User: The target is a class I SAM-dependent DNA methyltransferase from an unclassified Saccharopolyspora: MRDFAESSRREQAAAFDTIGGAYDAAFGQREAQLAAGEWLAGALPQRARVLDLGCGTGLPTAAQLVDAGFDVTGVDISAEMLRLARGNVPEADLHRRDMLTLRPDGADGLGRFDAATAFFSLLMLSRAEIAEMLATLGRLLVPGGLLALSMVEMDQDYQQVSFLGSEIRVSGYPRQELSRMLEPARFTILEDHVVAYQPTDTSTGAEPEMQHYLRCRRD

The starting binder is a nanobody: QVQLQESGGGLVQAGGSLRLSCAAAGRTSSIRLMGWFRQAPGKEREFVGTMYVRWGITYYADSVKGRFIISRDNAKNTVYLQMNSLKPEDTAVYYCAARSGKRGSLLGLDYWGQGTQVTVSS

Predicted complex (target, then binder):
Amino acid sequence: MRDFAESSRREQAAAFDTIGGAYDAAFGQREAQLAAGEWLAGALPQRARVLDLGCGTGLPTAAQLVDAGFDVTGVDISAEMLRLARGNVPEADLHRRDMLTLRPDGADGLGRFDAATAFFSLLMLSRAEIAEMLATLGRLLVPGGLLALSMVEMDQDYQQVSFLGSEIRVSGYPRQELSRMLEPARFTILEDHVVAYQPTDTSTGAEPEMQHYLRCRRD
Amino acid sequence: QVQLQESGGGLVQAGGSLRLSCAAAGRTSSIRLMGWFRQAPGKEREFVGTMYVRWGITYYADSVKGRFIISRDNAKNTVYLQMNSLKPEDTAVYYCAARSGKRGSLLGLDYWGQGTQVTVSS
Repeated sequence: MRDFAESSRREQAAAFDTIGGAYDAAFGQREAQLAAGEWLAGALPQRARVLDLGCGTGLPTAAQLVDAGFDVTGVDISAEMLRLARGNVPEADLHRRDMLTLRPDGADGLGRFDAATAFFSLLMLSRAEIAEMLATLGRLLVPGGLLALSMVEMDQDYQQVSFLGSEIRVSGYPRQELSRMLEPARFTILEDHVVAYQPTDTSTGAEPEMQHYLRCRRD
Repeated sequence: QVQLQESGGGLVQAGGSLRLSCAAAGRTSSIRLMGWFRQAPGKEREFVGTMYVRWGITYYADSVKGRFIISRDNAKNTVYLQMNSLKPEDTAVYYCAARSGKRGSLLGLDYWGQGTQVTVSS
């Protein structure tokens, strides 16, 4: 199991190494994601420690968080995404790392954070790994810490799809199912909404997706 | 130390377009965020849209998304608001605003223009 998971994560990383900056070009309108980042900017003091899980190119979220005056740590498994992020957001503390290995303590521990963002990044994990990652986020956040989370609404567990010319695996939940996972993971839901999103016209003409946004507080 | 001047307001028929300009003067290199707000008579000032100047990242209110476009002239310290498919409910005084510090965008705006009237008739 551990060997398969590591190999699979290396395949996901390789796909995003190939995709690189094309991701930002394909997804031009990200108002709901930016609104969640502005919620954090209004809710936290200057120099708050914020973790950006699956930070990609650093745009728009790590850039938004640095601009708000936060102490930003970004994590991604793609070397190419992080190369772009270092150019876009040199102020951020960027790590090439599997999010499932994150811990607050120990030699390579990151400490605890006042908030975390996970925008369309947990969906790259299996459902079992998503459940594990929610527990990990509980350990990485201080009590009362904030979480901004987004997923694509779907009923899939690690399903192979074609994305921007690469093969990736994605998971997701129906809205109510994902929402019910948060309180057992010791999160209080502050806001829960779904947004219809139309991909830009350079995509395959894919159908609108429903994006599920959650704003949470760690108990 | 930053002065903002709006221009381009006026009267337009529903379905029409207008382009507002906001010229910045003074210590313009410190500007991190520039954006647009509006206030209709008897209503509170409402966010319209903003740009994180360094990266060109734009963010819009739901009420204007898809109809309004913020752009910047890189050779000038000028931000534009292209308003398309205008509706009577878009009638308001439009204000340009800017932030020069590291603060929350909506609550940390340090500089405001005097406003320009936009009136959309039926």

Where do they meet?

Model: Mainly CDR2 and CDR3 cover target helices and loops where acidic Glu31, Glu38, Asp67 and Glu91 accompany nonpolar Leu34, Leu59, Pro60 and Ala63. All structures and outcomes here are computed, not measured. Numbering is sequential along each chain, with no antibody scheme. Each substitution alters the best binder so far, called the template.

User: CDR2's Tyr59 rests against target Glu31, Leu34 and Ala35. Is Tyr59→Leu worth pursuing?

Model: No, it is predicted to bind worse. Leucine keeps only the Glu31 contact, though binder Arg32 now meets target Asp67. The ring probably covers this helix better.

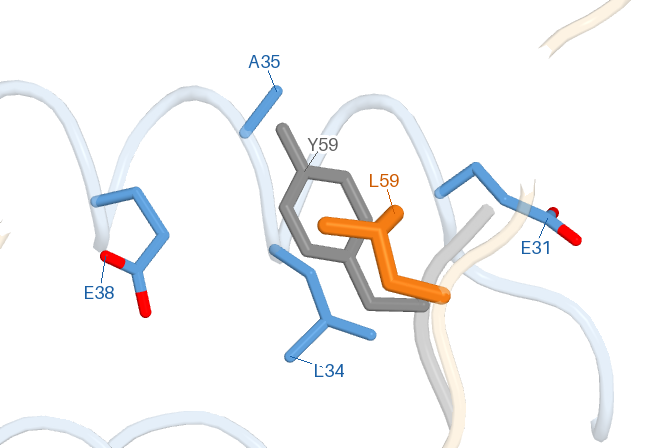
Tyr59→Leu, with the old side chain gray, the new one orange, and target Glu31, Leu34, Ala35 and Glu38 blue. Only one of the repeated predictions is pictured each time, with dashes for its possible hydrogen bonds; the description keeps to bonds found in a majority of the models.

User: CDR2's Arg54 forms a salt bridge with target Glu91. True or false: Arg54→Pro binds less tightly than the template.

Model: True, predicted binding is far weaker, with no reliable placement. Proline removes the charge and may also distort the loop.

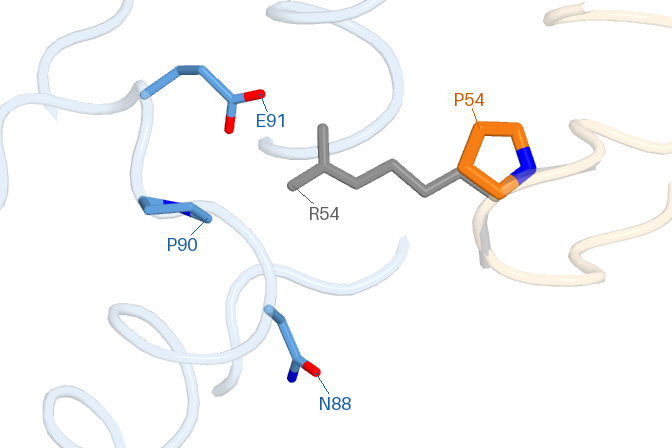
Arg54→Pro overlaid on the template's pose, near target Asn88, Pro90 and Glu91.

User: CDR2's Ile57 contacts target Leu34 and Pro60, while CDR3's Gly104 grazes target Ala41. Does Ile57→Val/Gly104→Val enhance binding?

Model: No, it greatly reduces predicted binding, and the docking is uncertain. Lost nonpolar contact or crowding in CDR3 could be responsible.

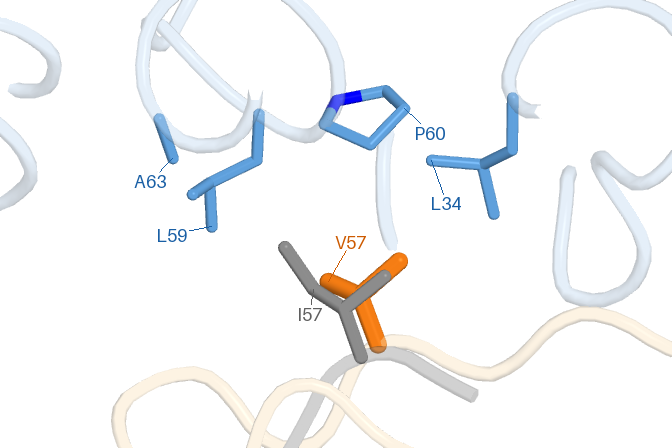
Ile57→Val beside target Leu34, Leu59, Pro60 and Ala63.

User: Returning to binder Arg54, the partner of target Glu91, is Arg54→Leu worse than the template?

Model: Yes, it is predicted to be far worse, with no dependable pose. Leucine lacks proline's backbone constraint, so the lost salt bridge is the likely common cause.

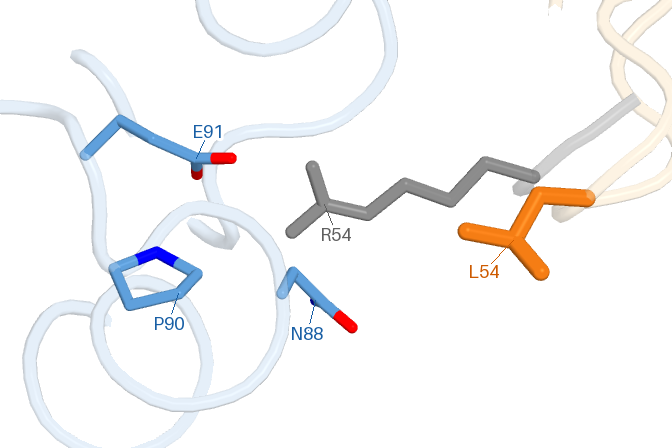
Arg54→Leu overlaid on the template's pose, near target Asn88, Pro90 and Glu91.

User: CDR3's Gly108 has no consistent target contact. Does Gly108→Asn leave affinity intact?

Model: Predicted affinity actually increases, and this design becomes the template. Asn108 finds no regular partner either. Binder Arg54 gains a hydrogen bond to target Asn88's backbone, while binder Tyr52 loses those to target Glu38 and Gln64, and binder Lys102 leaves target Gly69. These contacts do not readily explain the gain.

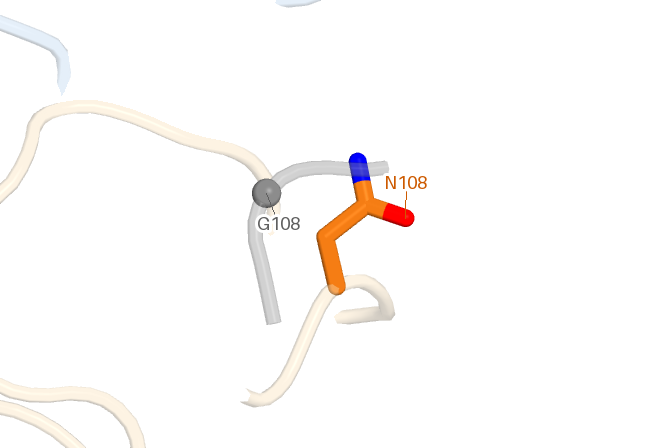
Gly108→Asn, with no target residue close enough to draw.

User: CDR1's Arg32 now forms a salt bridge with target Asp67, and CDR3's Lys102 has no stable partner. Is Arg32→Asn/Lys102→Pro worth pursuing?

Model: No, modelled binding is worse. Asn32 hydrogen-bonds to Asp67, Pro102 only skims the target, and binder Arg54 loses its new bond. Lost charge or a stiffened loop could contribute.

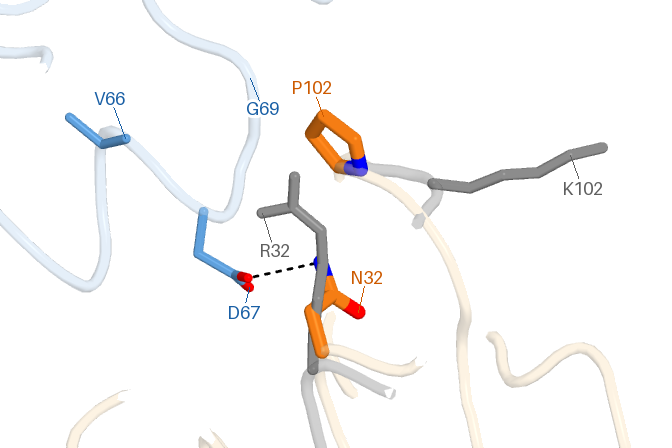
Arg32→Asn/Lys102→Pro near target Val66, Asp67 and Gly69.

User: Binder Tyr59 contacts target Glu31 and Leu34, and binder Gly104 brushes target Ala41 and Ala68. True or false: Tyr59→Phe/Gly104→Tyr binds less tightly.

Model: True, by a large predicted margin. Phe59 keeps both contacts, while Tyr104 lies against target Ala41 and hydrogen-bonds to target Gln46 and Ala68's backbone. Binder Arg54 loses its bond to target Asn88. The added contacts may come with loop strain, but neither substitution is isolated.

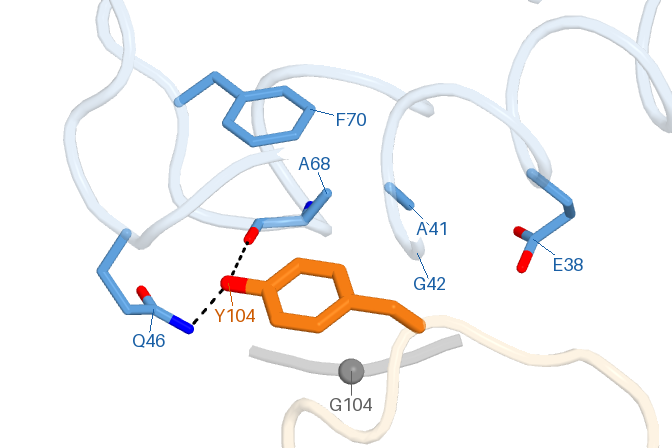
Gly104→Tyr among target residues including Ala41, Gln46 and Ala68.

User: CDR2's Tyr52 leans on target Gln64 and Asp67, and CDR3's Ser105 grazes target Glu38. Does Tyr52→Glu/Ser105→Glu enhance binding?

Model: No, predicted binding falls sharply, and no convincing pose emerges. The acidic surface probably repels the added negative charges.

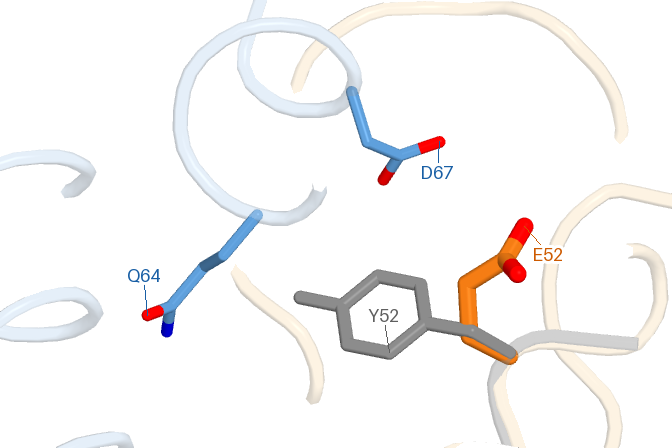
Tyr52→Glu overlaid on the template's pose, beside target Gln64 and Asp67.

User: Binder Gly104 just reaches target Ala41 and Ala68. Is Gly104→Phe alone worse than the template?

Model: Yes, it is predicted to be worse. The ring only brushes those alanines and target Glu38, perhaps sacrificing glycine's flexibility for little return.

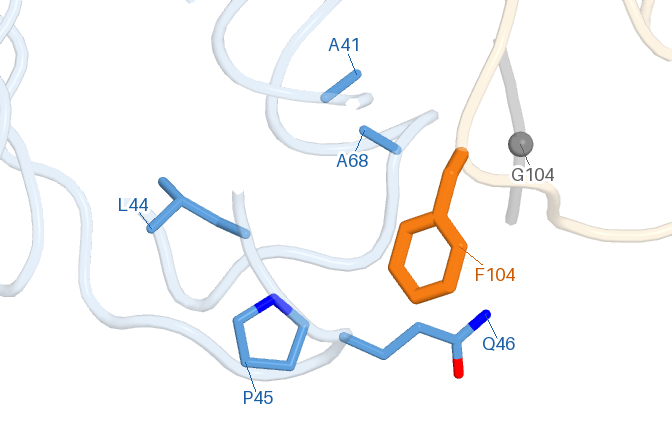
Gly104→Phe near target residues including Ala41, Gln46 and Ala68.

User: In CDR3, Arg103 contacts target Gly69 and Leu107 skims target Glu38. Does Arg103→Gln/Leu107→Gly leave affinity intact?

Model: No, computed affinity drops. Gln103 lightly touches target Gln46, Asp67 and Ala68, and Gly107 holds no lasting contact. Less positive charge or a looser loop may explain it.

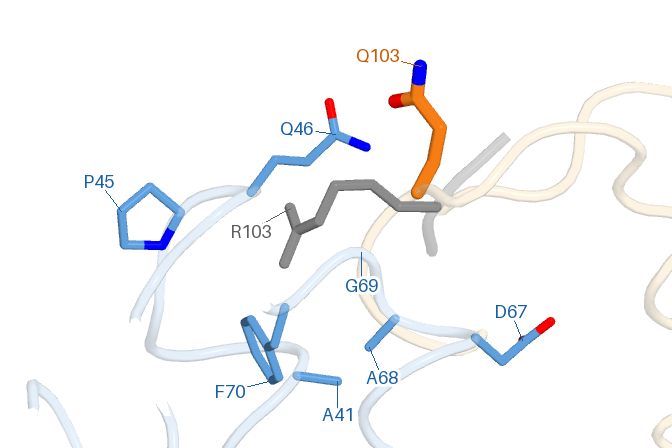
Arg103→Gln near target residues including Gln46, Asp67, Ala68 and Gly69.

User: Binder Tyr52 meets target Gln64 and Asp67, and binder Gly104 grazes target Ala41 and Ala68. Is Tyr52→Arg/Gly104→Ser worth pursuing?

Model: No, it is expected to bind far worse, although Arg52 forms salt bridges with target Glu38 and Asp67, and Ser104 contacts Ala41. Binder Tyr59 shifts from target Glu31 to Glu38, and binder Leu106 loses its backbone bond to Glu38. Charge pairing apparently cannot offset the other changes.

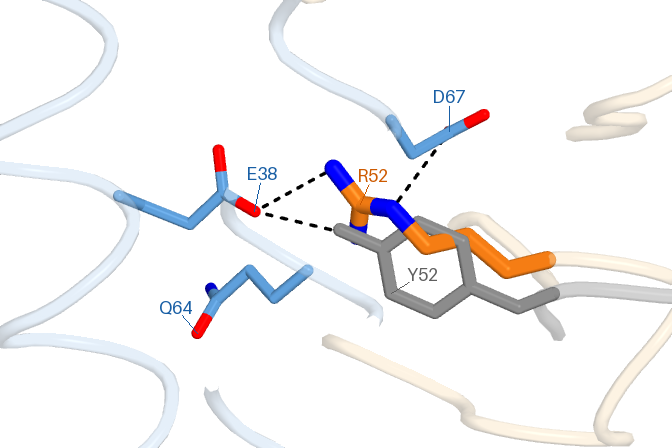
Tyr52→Arg beside target Glu38, Gln64 and Asp67.

User: CDR3's Leu106 sits against target Glu38, bonding to it through its own backbone. True or false: Leu106→Arg binds less tightly.

Model: True, predicted binding is much weaker. Arg106 still touches Glu38 but forms no salt bridge and loses the hydrogen bond, suggesting that backbone placement matters more than charge here.

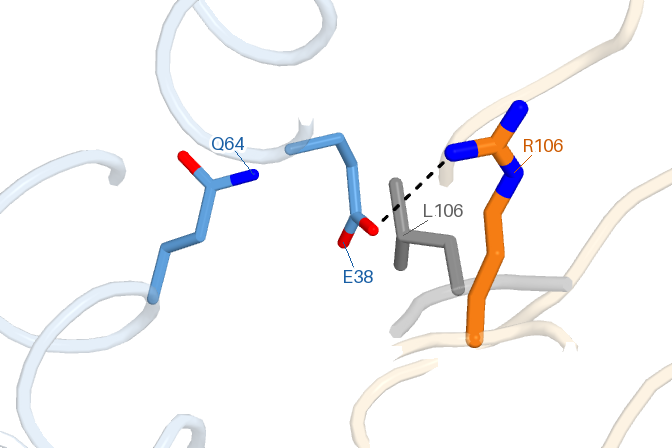
Leu106→Arg beside target Glu38 and Gln64.

User: Binder Leu106 holds target Glu38, which binder Leu107 only brushes. Does Leu106→Val/Leu107→Tyr enhance binding?

Model: Yes, it enhances predicted binding and becomes the template. Val106 keeps the contact and backbone bond, while Tyr107 merely grazes Glu38. Binder Lys102 gains contact with target Asp67, and binder Tyr59 leaves target Glu31. The pair may settle the loop better.

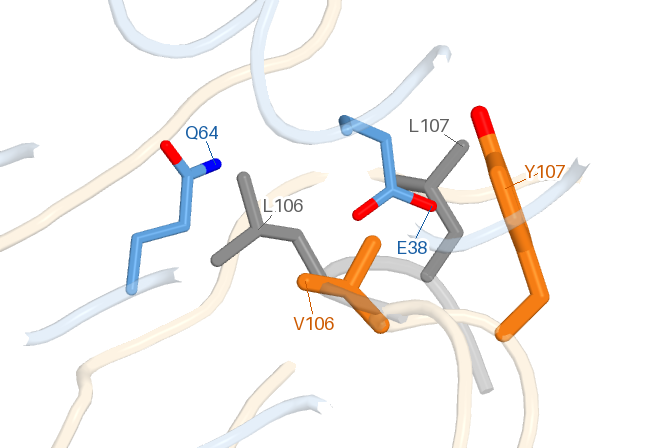
Leu106→Val/Leu107→Tyr beside target Glu38 and Gln64.

User: CDR2's Trp55 covers target Leu59, Ala63 and Asp67 and hydrogen-bonds to target Asn88's backbone. Binder Lys102 touches Asp67, and its backbone bonds to target Gln46. Is Trp55→Tyr/Lys102→Leu worse than the template?

Model: Yes, it is predicted to be far worse, with no trustworthy docking. The smaller ring, the lost charge or both could be responsible.

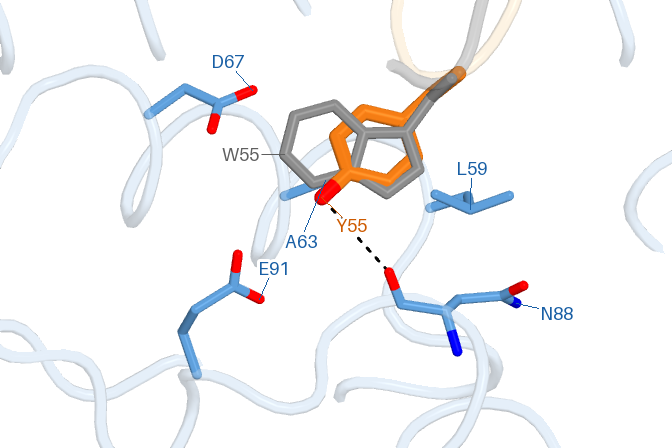
Trp55→Tyr among target Leu59, Ala63, Asp67, Asn88 and Glu91.

User: Binder Arg32 now only skims target Asp67, and CDR3's Leu109 lacks a regular target partner. Does Arg32→Asn/Leu109→Ile leave affinity intact?

Model: Modelled affinity actually rises, making this the template. Both positions remain similarly peripheral, but binder Tyr52 regains its hydrogen bond to target Gln64, suggesting an indirect effect. Asn32 also appears in an earlier, poorer design, so its value is unclear.

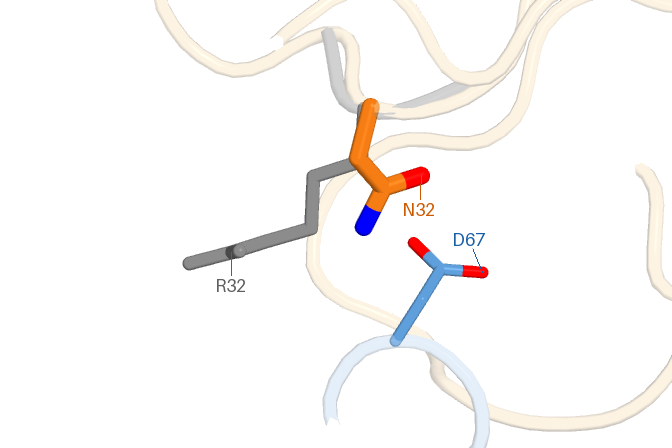
Arg32→Asn beside target Asp67.

User: Binder Trp55 still engages target Leu59, Ala63, Asp67 and Asn88. Binder Ser105 hydrogen-bonds to target Glu38 and contacts target Ala41. Is Trp55→Tyr/Ser105→His worth pursuing?

Model: No, predicted binding is far worse. Tyr55 keeps all but the Asp67 contact, and His105 meets target Ala41 and Gly42 without bonding to Glu38. Binder Tyr52 trades its Asp67 contact for a Glu38 hydrogen bond, and Asp67's salt bridge passes from binder Arg99 to Arg54. Both Tyr55 designs fare badly, implicating tryptophan's loss without isolating it.

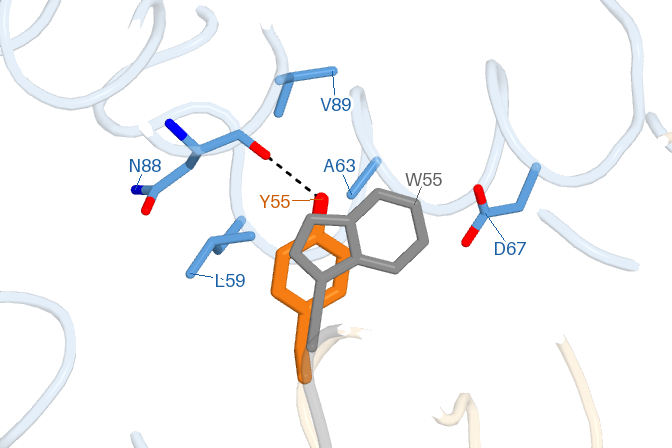
Trp55→Tyr among target Leu59, Ala63, Asp67, Asn88 and Val89.

User: Which design is best overall?

Model: The one carrying Arg32→Asn/Leu106→Val/Leu107→Tyr/Gly108→Asn/Leu109→Ile, predicted to bind far better than the start, with a confidently modelled interface: QVQLQESGGGLVQAGGSLRLSCAAAGRTSSINLMGWFRQAPGKEREFVGTMYVRWGITYYADSVKGRFIISRDNAKNTVYLQMNSLKPEDTAVYYCAARSGKRGSVYNIDYWGQGTQVTVSS

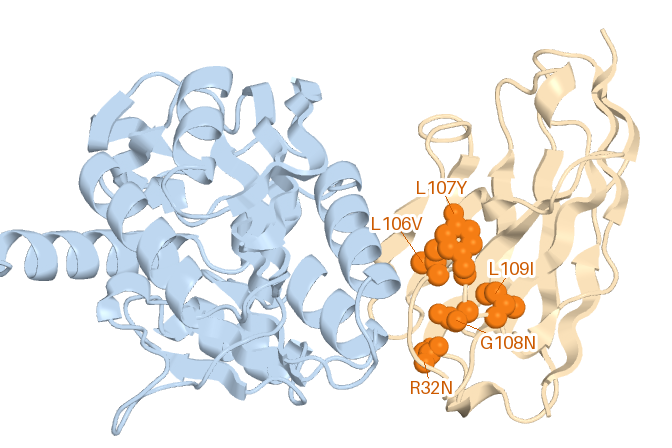
The final complex, with the target pale blue, the binder pale orange and side chains differing from the start as orange spheres.

User: What does this target want from a binder?

Model: In CDR2, the predictions favor arginine at 54 for target Glu91 and an aromatic ring at 59 over target Leu34 and Ala35. Paired substitutions suggest, less firmly, keeping binder Tyr52 against target Gln64, and bulky Trp55 and Ile57 on the nonpolar patch.

In CDR3, the favored design pairs Arg99 with target Asp67, keeps glycine at 104, and holds target Glu38 through Ser105 and the backbone of nonpolar Val106. Every gain includes a change within binder positions 106 to 109, mostly away from close contact.

The predictions argue against bulk at 104, added acidic residues facing this site, and arginine at 106. Even on an acidic target, extra positive charge appears to be a poor trade for a well-placed backbone hydrogen bond.